Mutating a minibinder against a putative pterin-4-alpha-carbinolamine dehydratase

The target, a putative pterin-4-alpha-carbinolamine dehydratase from Candidatus Sysuiplasma superficiale: MNVPTWELRYLQQNRKLDENEIAQKLASLDGWRIQDGKLSRSFKFAGFEEAIAFIVRIALEIEKIDHHPEMVNEYSTVTFRLTTHKIRNPDGTVSSGISLLDFELASRIDAHFRNYTSG

The starting binder, 76 residues long: MEAAFVAAAARLGFTPRRGERVFRFLERALGLDSLDRERRERQVSRFVRPLIRHAREEALESFSGVVDLRRARRRR

Predicted structure:
């Protein structure tokens, strides 16, 4: 019995990662860590206007991929806490955890930050 | 101010509904739903301007793409 490729990709993207998978994905990121069960990072900017400009760009990106993190701004600092709340488990239950979508969003946030600091 | 934000987001290709979702996300992230009306209006104006700047940057990139299309005409 073969699962269609699109369904397999969906399940892989929206499934809970174990500690080994998380550690492997974290090895490719800089400055992210697991805090309170969420993939977390803070970004420091030169000032409030720069932080707000970054937040607006990330909010647009979040809407494009339809995956909304917790995002908090404190003056020139922006903190992201990423998790997936509606992970469908193989037994049909729903749980919270860290998924590939969380790491995809983290990668996009990092890319925007690198472009921001280089410009 | 929400209407101004939604209009600016529409210039970036967001439907009004999607622009409203972005606005609500920003409102929550910045703690604006706990502010009085005057403070809320001040904070909302602070992120409308960066959105307009971002839309201008996207338009300039699109204009550069149009210029690249003109390069294809140089083969004459």
């Amino acid at each position: 019995m073969n699962v269609p490729t699109w369904e397999l990709r969906y399940l892989q993207q929206n499934r809970k990662l174990d500690e080994n998978e998380i550690a492997q994905k974290l090895a490719s990121l800089d400055g992210w860590r697991i805090q309170d069960g969420k993939l977390s990072r803070s970004f420091k900017f030169a000032g409030f206007e720069e932080a707000i400009a970054f937040i607006v760009r990330i909010a647009l990106e979040i809407e494009k991929i339809d995956h909304h993190p917790e995002m908090v701004n404190e003056y020139s600092t922006v903190t992201f806490r990423l998790t997936t709340h509606k992970i469908r488990n193989p037994d049909g239950t729903v749980s919270s955890g860290i998924s590939l979508l969380d790491f995809e969003l983290a990668s996009r946030i990092d890319a925007h930050f690198r472009n921001y600091t280089s410009g | 101010m929400e209407a101004a934000f939604v209009a600016a987001a529409a210039r970036l290709g967001f439907t009004p509904r999607r622009g409203e979702r972005v606005f609500r996300f920003l409102e929550r992230a910045l703690g604006l739903d706990s502010l009085d009306r005057e403070r809320r209006e001040r904070q909302v104006s602070r992120f409308v301007r960066p959105l307009i700047r971002h839309a201008r940057e996207e338009a300039l990139e699109s204009f550069s793409g149009v210029v690249d299309l003109r390069r294809a005409r140089r083969r004459r």

The target site consists of a helical stretch from Phe48 to Lys64, loop residues His68 and Pro69, and strand residues Met71, Asn73 and Phe80. All structures and binding effects here are computed, and none has been measured.

Each design mutates the binder and is compared with the reference, the best design so far. The starting binder is the first reference. It has no reliable modelled position on the target, so its residues cannot be assigned contacts.

1. Phe47Tyr adds a hydroxyl to a ring in binder helix 3. Which way does the predicted affinity move? Prediction: Downward, so the reference stays. The mutant has no reliable pose either. A hydroxyl is costly to bury without a hydrogen-bond partner, though nothing here shows that this is the cause.

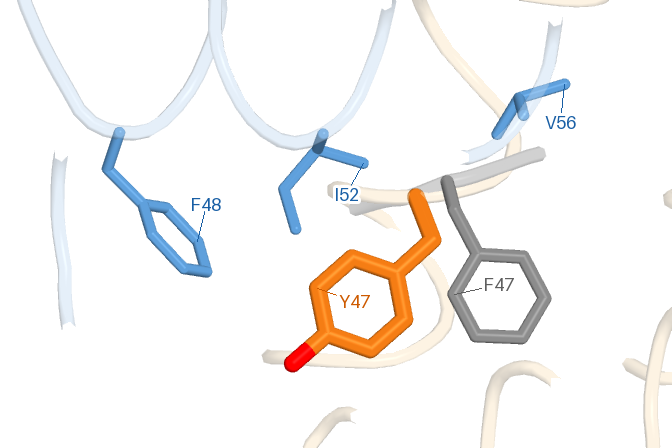
Phe47Tyr near target Phe48, Ile52 and Val56, with the old side chain in gray, the new one in orange and target residues in blue. The close-ups each come from a single predicted structure, whose polar contacts are dashed; some don't hold up in repeat predictions, and the text doesn't count them.

2. Pro50Lys replaces a rigid helix 3 residue with a flexible, positive one. Should you expect binding to stay intact or change? Prediction: It changes for the worse, and the mutation is dropped. Placement remains uncertain. Proline usually strains a helix, but removing it is apparently not enough when lysine takes its place.

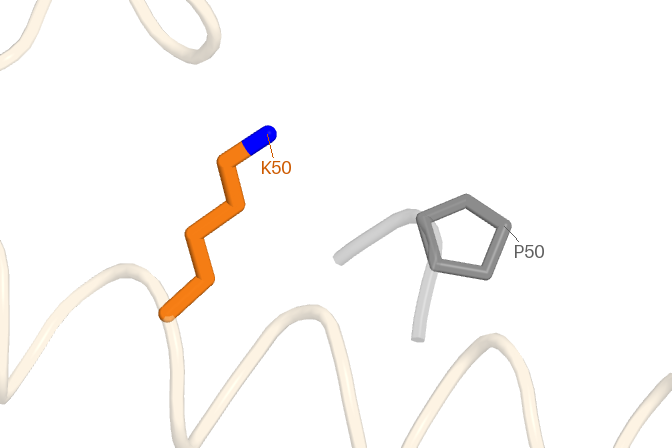
Pro50Lys, with the old binder overlaid on the new pose and no target residue close enough to draw.

3. Phe25Leu/Leu51His removes a ring from helix 2 and puts a polar ring in helix 3. Would you expect this to help the binder engage the target? Prediction: No, it should hinder engagement, and neither mutation is kept. Both reduce hydrophobic surface, but no dependable pose emerges and their effects cannot be separated.

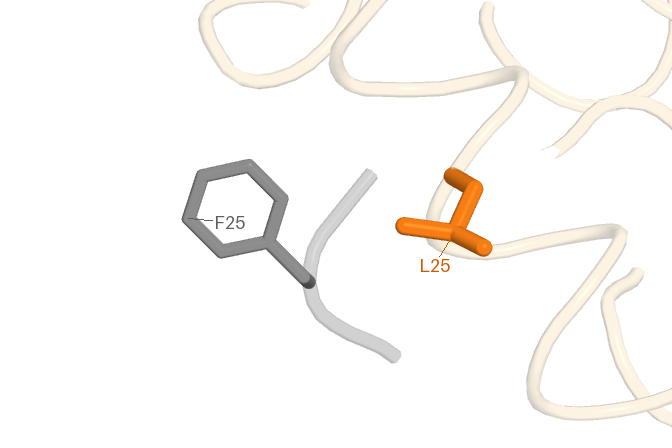
Phe25Leu, with the old binder overlaid on the new pose and no target residue within drawing range.

4. Arg18Glu/Pro50Arg reverses a charge in helix 2 and adds a positive one in helix 3. Does the binder do better in the model? Prediction: No, it binds worse, and the pair is discarded. The pose is still unsettled. This echoes the result with lysine at position 50, although the charge reversal could equally be responsible.

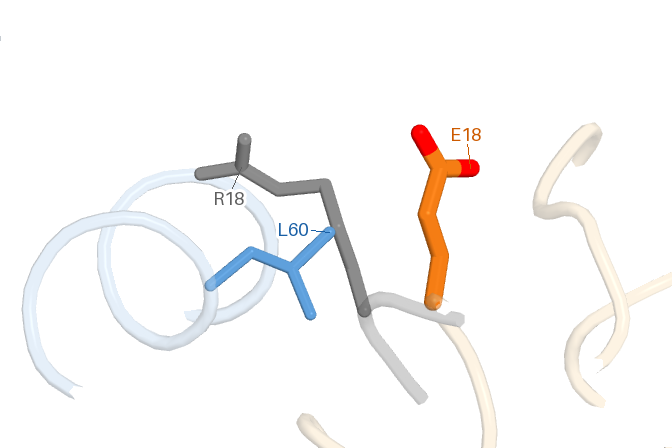
Arg18Glu near target Leu60, with the old binder overlaid on the new pose.

5. Leu26Phe exchanges a branched helix 2 side chain for a larger, flat ring. Could it weaken the modelled interaction? Prediction: Yes, it likely does, so Leu26 stays. There are no trustworthy contacts to explain why, but extra hydrophobic bulk is evidently no guarantee of improvement.

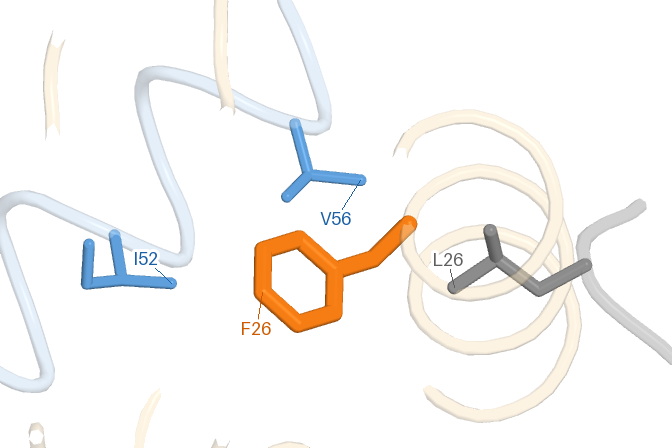
Leu26Phe near target Ile52 and Val56, with the old binder overlaid on the new pose.

6. Phe14Trp enlarges an aromatic residue in a binder loop. In which direction does the computed affinity go? Prediction: Down, and the reference is unchanged. The binder still finds no convincing position, so a poor fit of the double ring is only a guess.

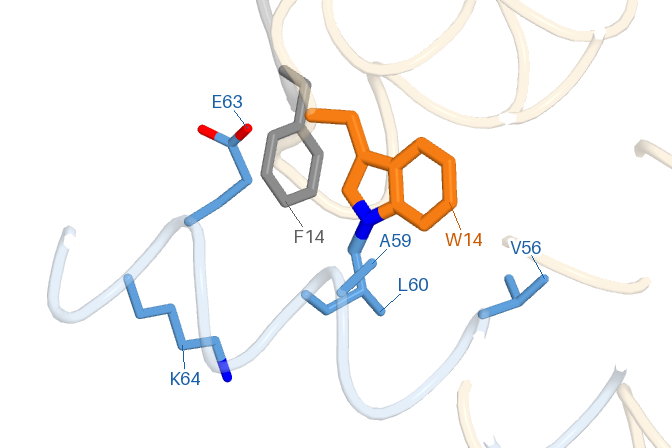
Phe14Trp beside target Val56, Ala59, Leu60, Glu63 and Lys64.

7. Glu57Tyr trades a negative charge in helix 3 for an aromatic ring. Is binding expected to hold steady or shift? Prediction: It shifts for the worse, and Glu57 is retained. Tyrosine cannot form a salt bridge as glutamate can, but the uncertain pose leaves that explanation open.

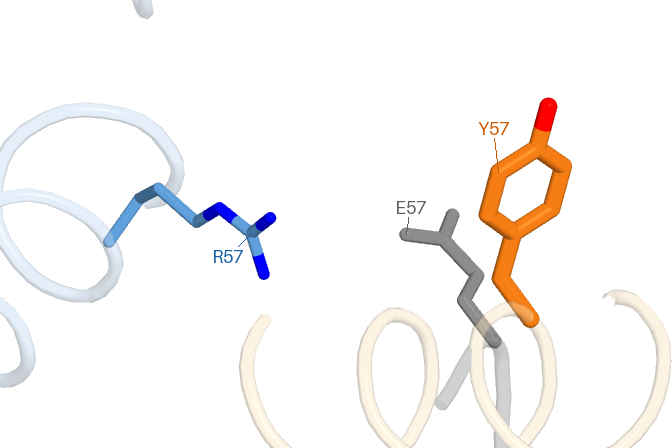
Binder mutation Glu57Tyr beside target Arg57.

8. Leu51Tyr puts a large ring with a polar tip in helix 3. Should it help engagement? Prediction: No, it should get in the way, so Leu51 remains. No firm pose appears. Both this and the histidine in design 3 are polar rings, which hints that the position prefers an aliphatic side chain.

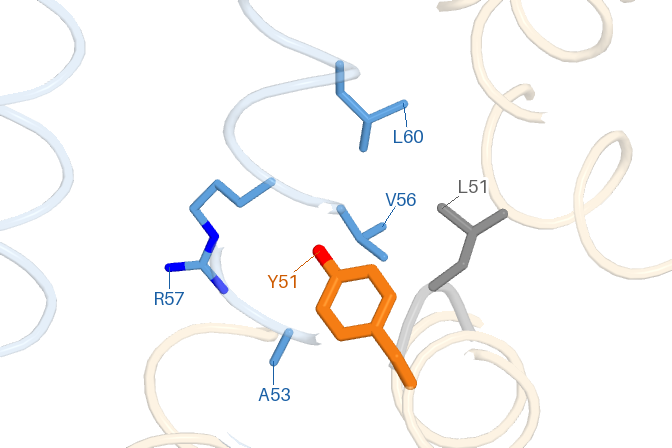
Leu51Tyr beside target Ala53, Val56, Arg57 and Leu60.

9. Arg18Asp/Phe25Arg makes one helix 2 position negative and another positive. Does modelled binding improve? Prediction: No, it declines, and both mutations are set aside. Losing either the original arginine or the hydrophobic ring could matter, and the unresolved pose does not say which.

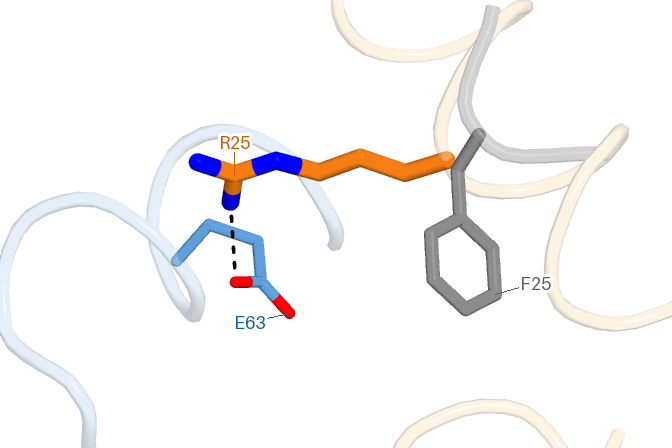
Phe25Arg near target Glu63, with the old binder overlaid on the new pose.

10. Phe14Tyr adds a hydroxyl to the loop's aromatic ring. Might this weaken the computed interaction? Prediction: Yes, probably, so Phe14 stays. Again there are no reliable contacts to consult. Tyrosine and tryptophan both add size and a polar group, and either feature may be unwelcome here.

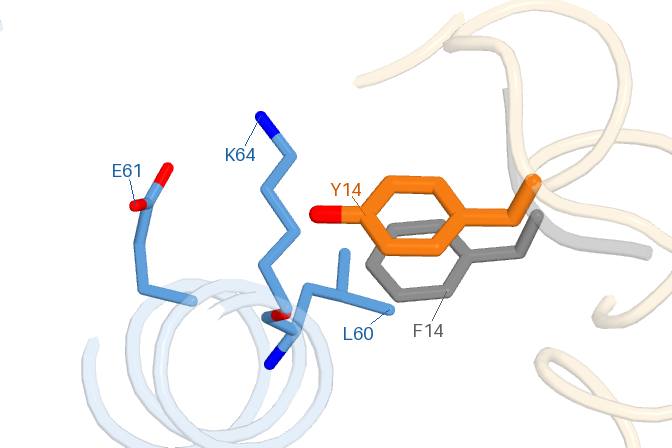
Phe14Tyr near target Leu60, Glu61 and Lys64, with the old binder overlaid on the new pose.

11. Phe25Trp/Arg70Ala enlarges a helix 2 ring and trims a charged side chain late in helix 3. Which way does the predicted affinity move? Prediction: Upward, and this design becomes the reference. The binder now has a well-defined pose, with Trp25 lying against target Ala59, Ile62, His68, Pro69 and Met71. Ala70 makes no consistent contact. The broad indole ring may anchor the binder where the target's helix, loop and strand meet, but this design alone cannot divide the credit.

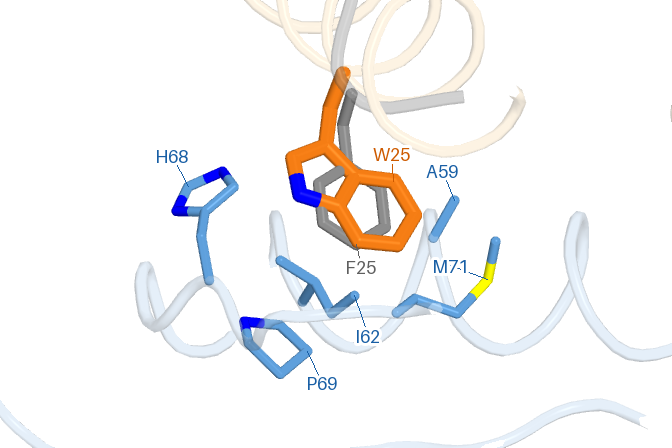
Phe25Trp among target Ala59, Ile62, His68, Pro69 and Met71.

12. His54Phe replaces a helix 3 residue that rests against target Arg57 and hydrogen-bonds to it. Should you expect binding to stay intact or change? Prediction: It changes greatly for the better, giving a new reference. Phe54 gives up the hydrogen bond, still lies against Arg57, and also reaches target Ala53 and Val56. Covering this nonpolar surface probably repays more than the exposed hydrogen bond was worth.

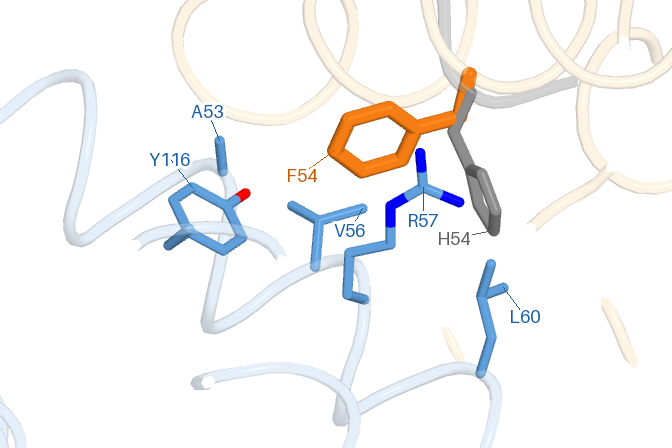
His54Phe beside target Ala53, Val56, Arg57, Leu60 and Tyr116.

13. Arg18Asp/Arg53Met removes two binder arginines. Arg18 leans on target Glu63, forming a salt bridge and a hydrogen bond to its backbone, while Arg53 in helix 3 only grazes target Ala53. Would you expect the pair to help engagement? Prediction: No, it should hinder it severely, and the reference stands. The defined pose is lost. Aspartate facing Glu63 would turn attraction into repulsion, making it the likelier cause, though Met53 cannot be cleared.

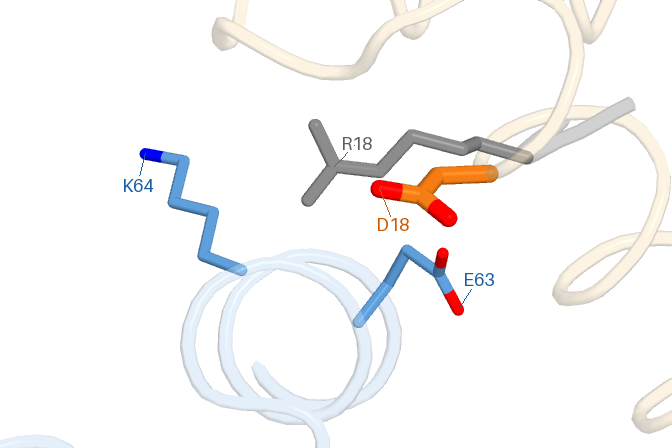
Arg18Asp near target Glu63 and Lys64, with the variant overlaid on the earlier design's pose.

14. Leu51Val shortens a side chain that sits against target Val56 and Leu60. Does the binder do better in the model? Prediction: No, it binds much worse, so Leu51 is kept. The binder can no longer be placed reliably. Valine has less reach and suits helices less well. Since tyrosine also fares worse, this position seems to need leucine's particular size and shape.

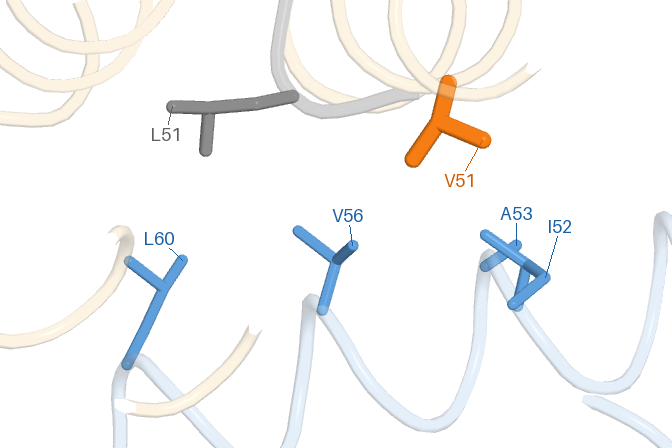
Leu51Val near target Ile52, Ala53, Val56 and Leu60, with the variant overlaid on the earlier design's pose.

15. Arg18Asn/Phe63Arg neutralizes the binder's salt-bridging Arg18, which faces target Glu63, and charges a helix 3 position with no lasting target contact. Could this weaken the modelled interaction? Prediction: Yes, sharply, and neither mutation goes forward. The pose becomes unreliable. Asparagine is short and uncharged, so the lost salt bridge is a plausible cause, but replacing binder Phe63 might also disturb the fold.

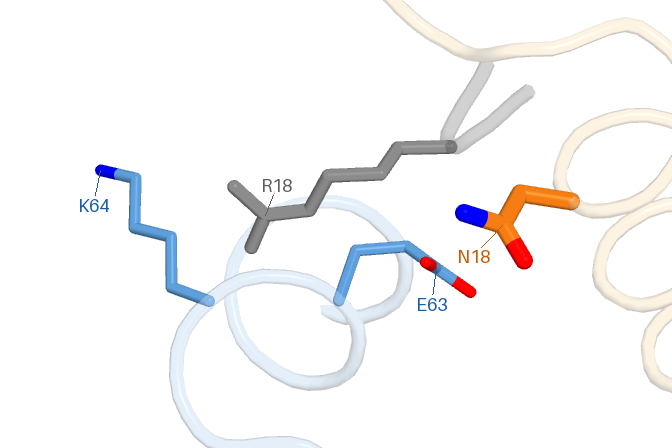
Arg18Asn near target Glu63 and Lys64.

16. Pro50Ile puts a branched hydrocarbon in place of the helix 3 proline, which touches target Ala53. In which direction does the computed affinity go? Prediction: Up, and this design takes over as the reference. Ile50 meets target Ile52 and Val56 as well as Ala53. Elsewhere, binder Val22 gains contact with target Leu60, Leu30 with Ile55, and Arg46 with Ile52, while binder Arg18 loses its backbone hydrogen bond. The nonpolar surroundings may explain why isoleucine helps where the earlier lysine and arginine designs do not.

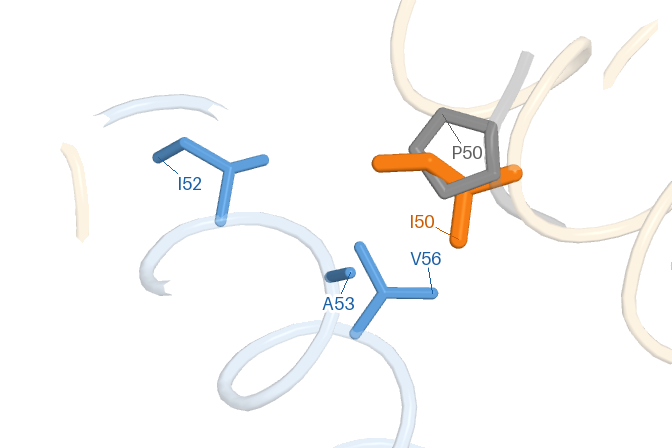
Pro50Ile against target Ile52, Ala53 and Val56.

17. Trp25Phe restores the original ring where tryptophan covers target Ala59, Ile62, His68, Pro69 and Met71. Is binding expected to hold steady or shift? Prediction: It shifts for the worse, so Trp25 stays. Phe25 keeps Ala59, Ile62 and Met71 but misses the loop residues His68 and Pro69. Binder Leu30 also loses target Met71, although Phe54 gains Leu60. This single mutation shows that tryptophan itself contributes to the predicted binding, probably through its longer reach.

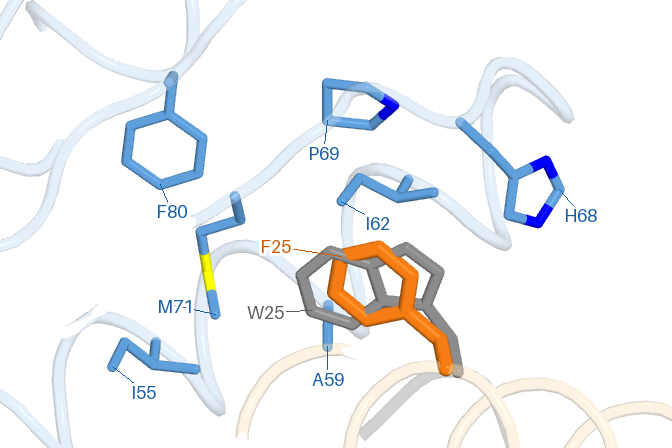
Trp25Phe among target Ile55, Ala59, Ile62, His68, Pro69, Met71 and Phe80.

18. Phe47His puts a smaller, polar ring where phenylalanine presses against target Ile52 and Val56. Should it help engagement? Prediction: No, it should be a major hindrance, and Phe47 remains. No dependable pose survives. These target side chains offer no hydrogen-bond partners, which could account for both histidine here and tyrosine in design 1.

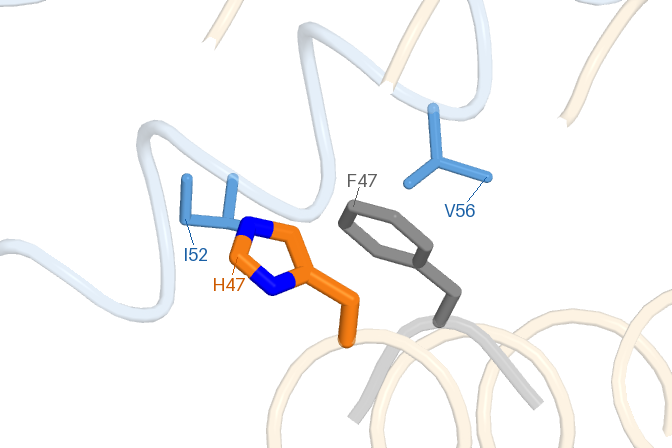
Phe47His near target Ile52 and Val56.

19. Phe14Arg replaces the loop ring that lies across target Leu60, Glu63 and Lys64. Does modelled binding improve? Prediction: No, it falls steeply, and the reference is unchanged. The binder loses its defined position. Although Glu63 might attract arginine, the phenyl ring probably serves to cover Leu60 and the hydrocarbon parts of the charged side chains. All the replacements tried here are more polar, and all fare worse.

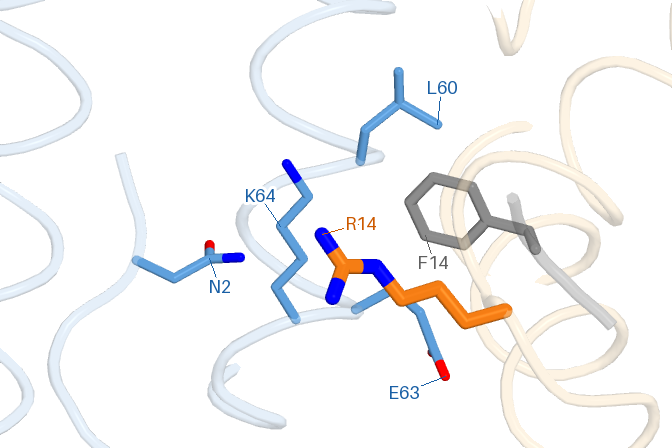
Phe14Arg near target Asn2, Leu60, Glu63 and Lys64, with the variant overlaid on the earlier design's pose.

The best design overall is design 16, which carries Phe25Trp/Pro50Ile/His54Phe/Arg70Ala. It has a confidently modelled interface and is predicted to bind far better than the start.

Its sequence: MEAAFVAAAARLGFTPRRGERVFRWLERALGLDSLDRERRERQVSRFVRILIRFAREEALESFSGVVDLARARRRR

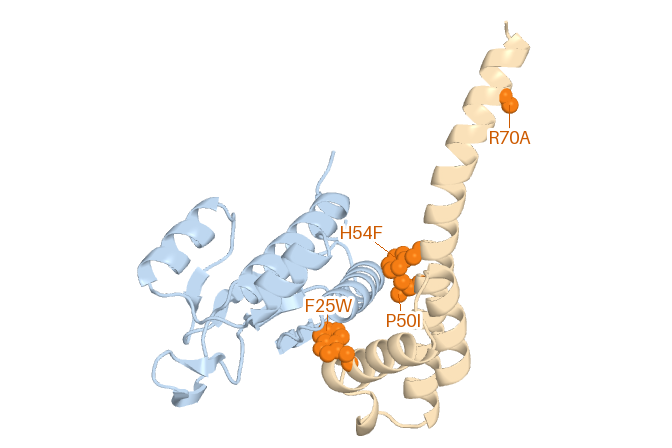
The final complex, with the target in pale blue, the binder in pale orange and side chains that differ from the start as orange spheres.

The predictions favor a binder that covers the target's hydrophobic helix face, from Ile52 to Leu60, with closely fitting nonpolar side chains. Binder helix 3 supplies Phe47, Ile50, Leu51 and Phe54, all touching target Val56, and helix 2 adds Val22, Leu26 and Leu30. Position 25 does best with tryptophan, which reaches the target's His68 and Pro69, and loop position 14 does best with phenylalanine.

Around this core, the modelled interface pairs opposite charges: binder Arg18 and Arg21 with target Glu63, binder Arg46 with target Glu49, and binder Glu57 with target Arg57. Every design that replaces Arg18 fares worse, though always with a second mutation, and Arg21 and Arg46 are untested.

The predictions argue against polar or charged replacements at binder positions 14, 47, 50 and 51, against shortening Leu51 or shrinking Trp25, and against an acid facing target Glu63. They also disfavor adding bulk indiscriminately, since larger side chains at positions 14, 26 and 51 all do worse in the starting binder.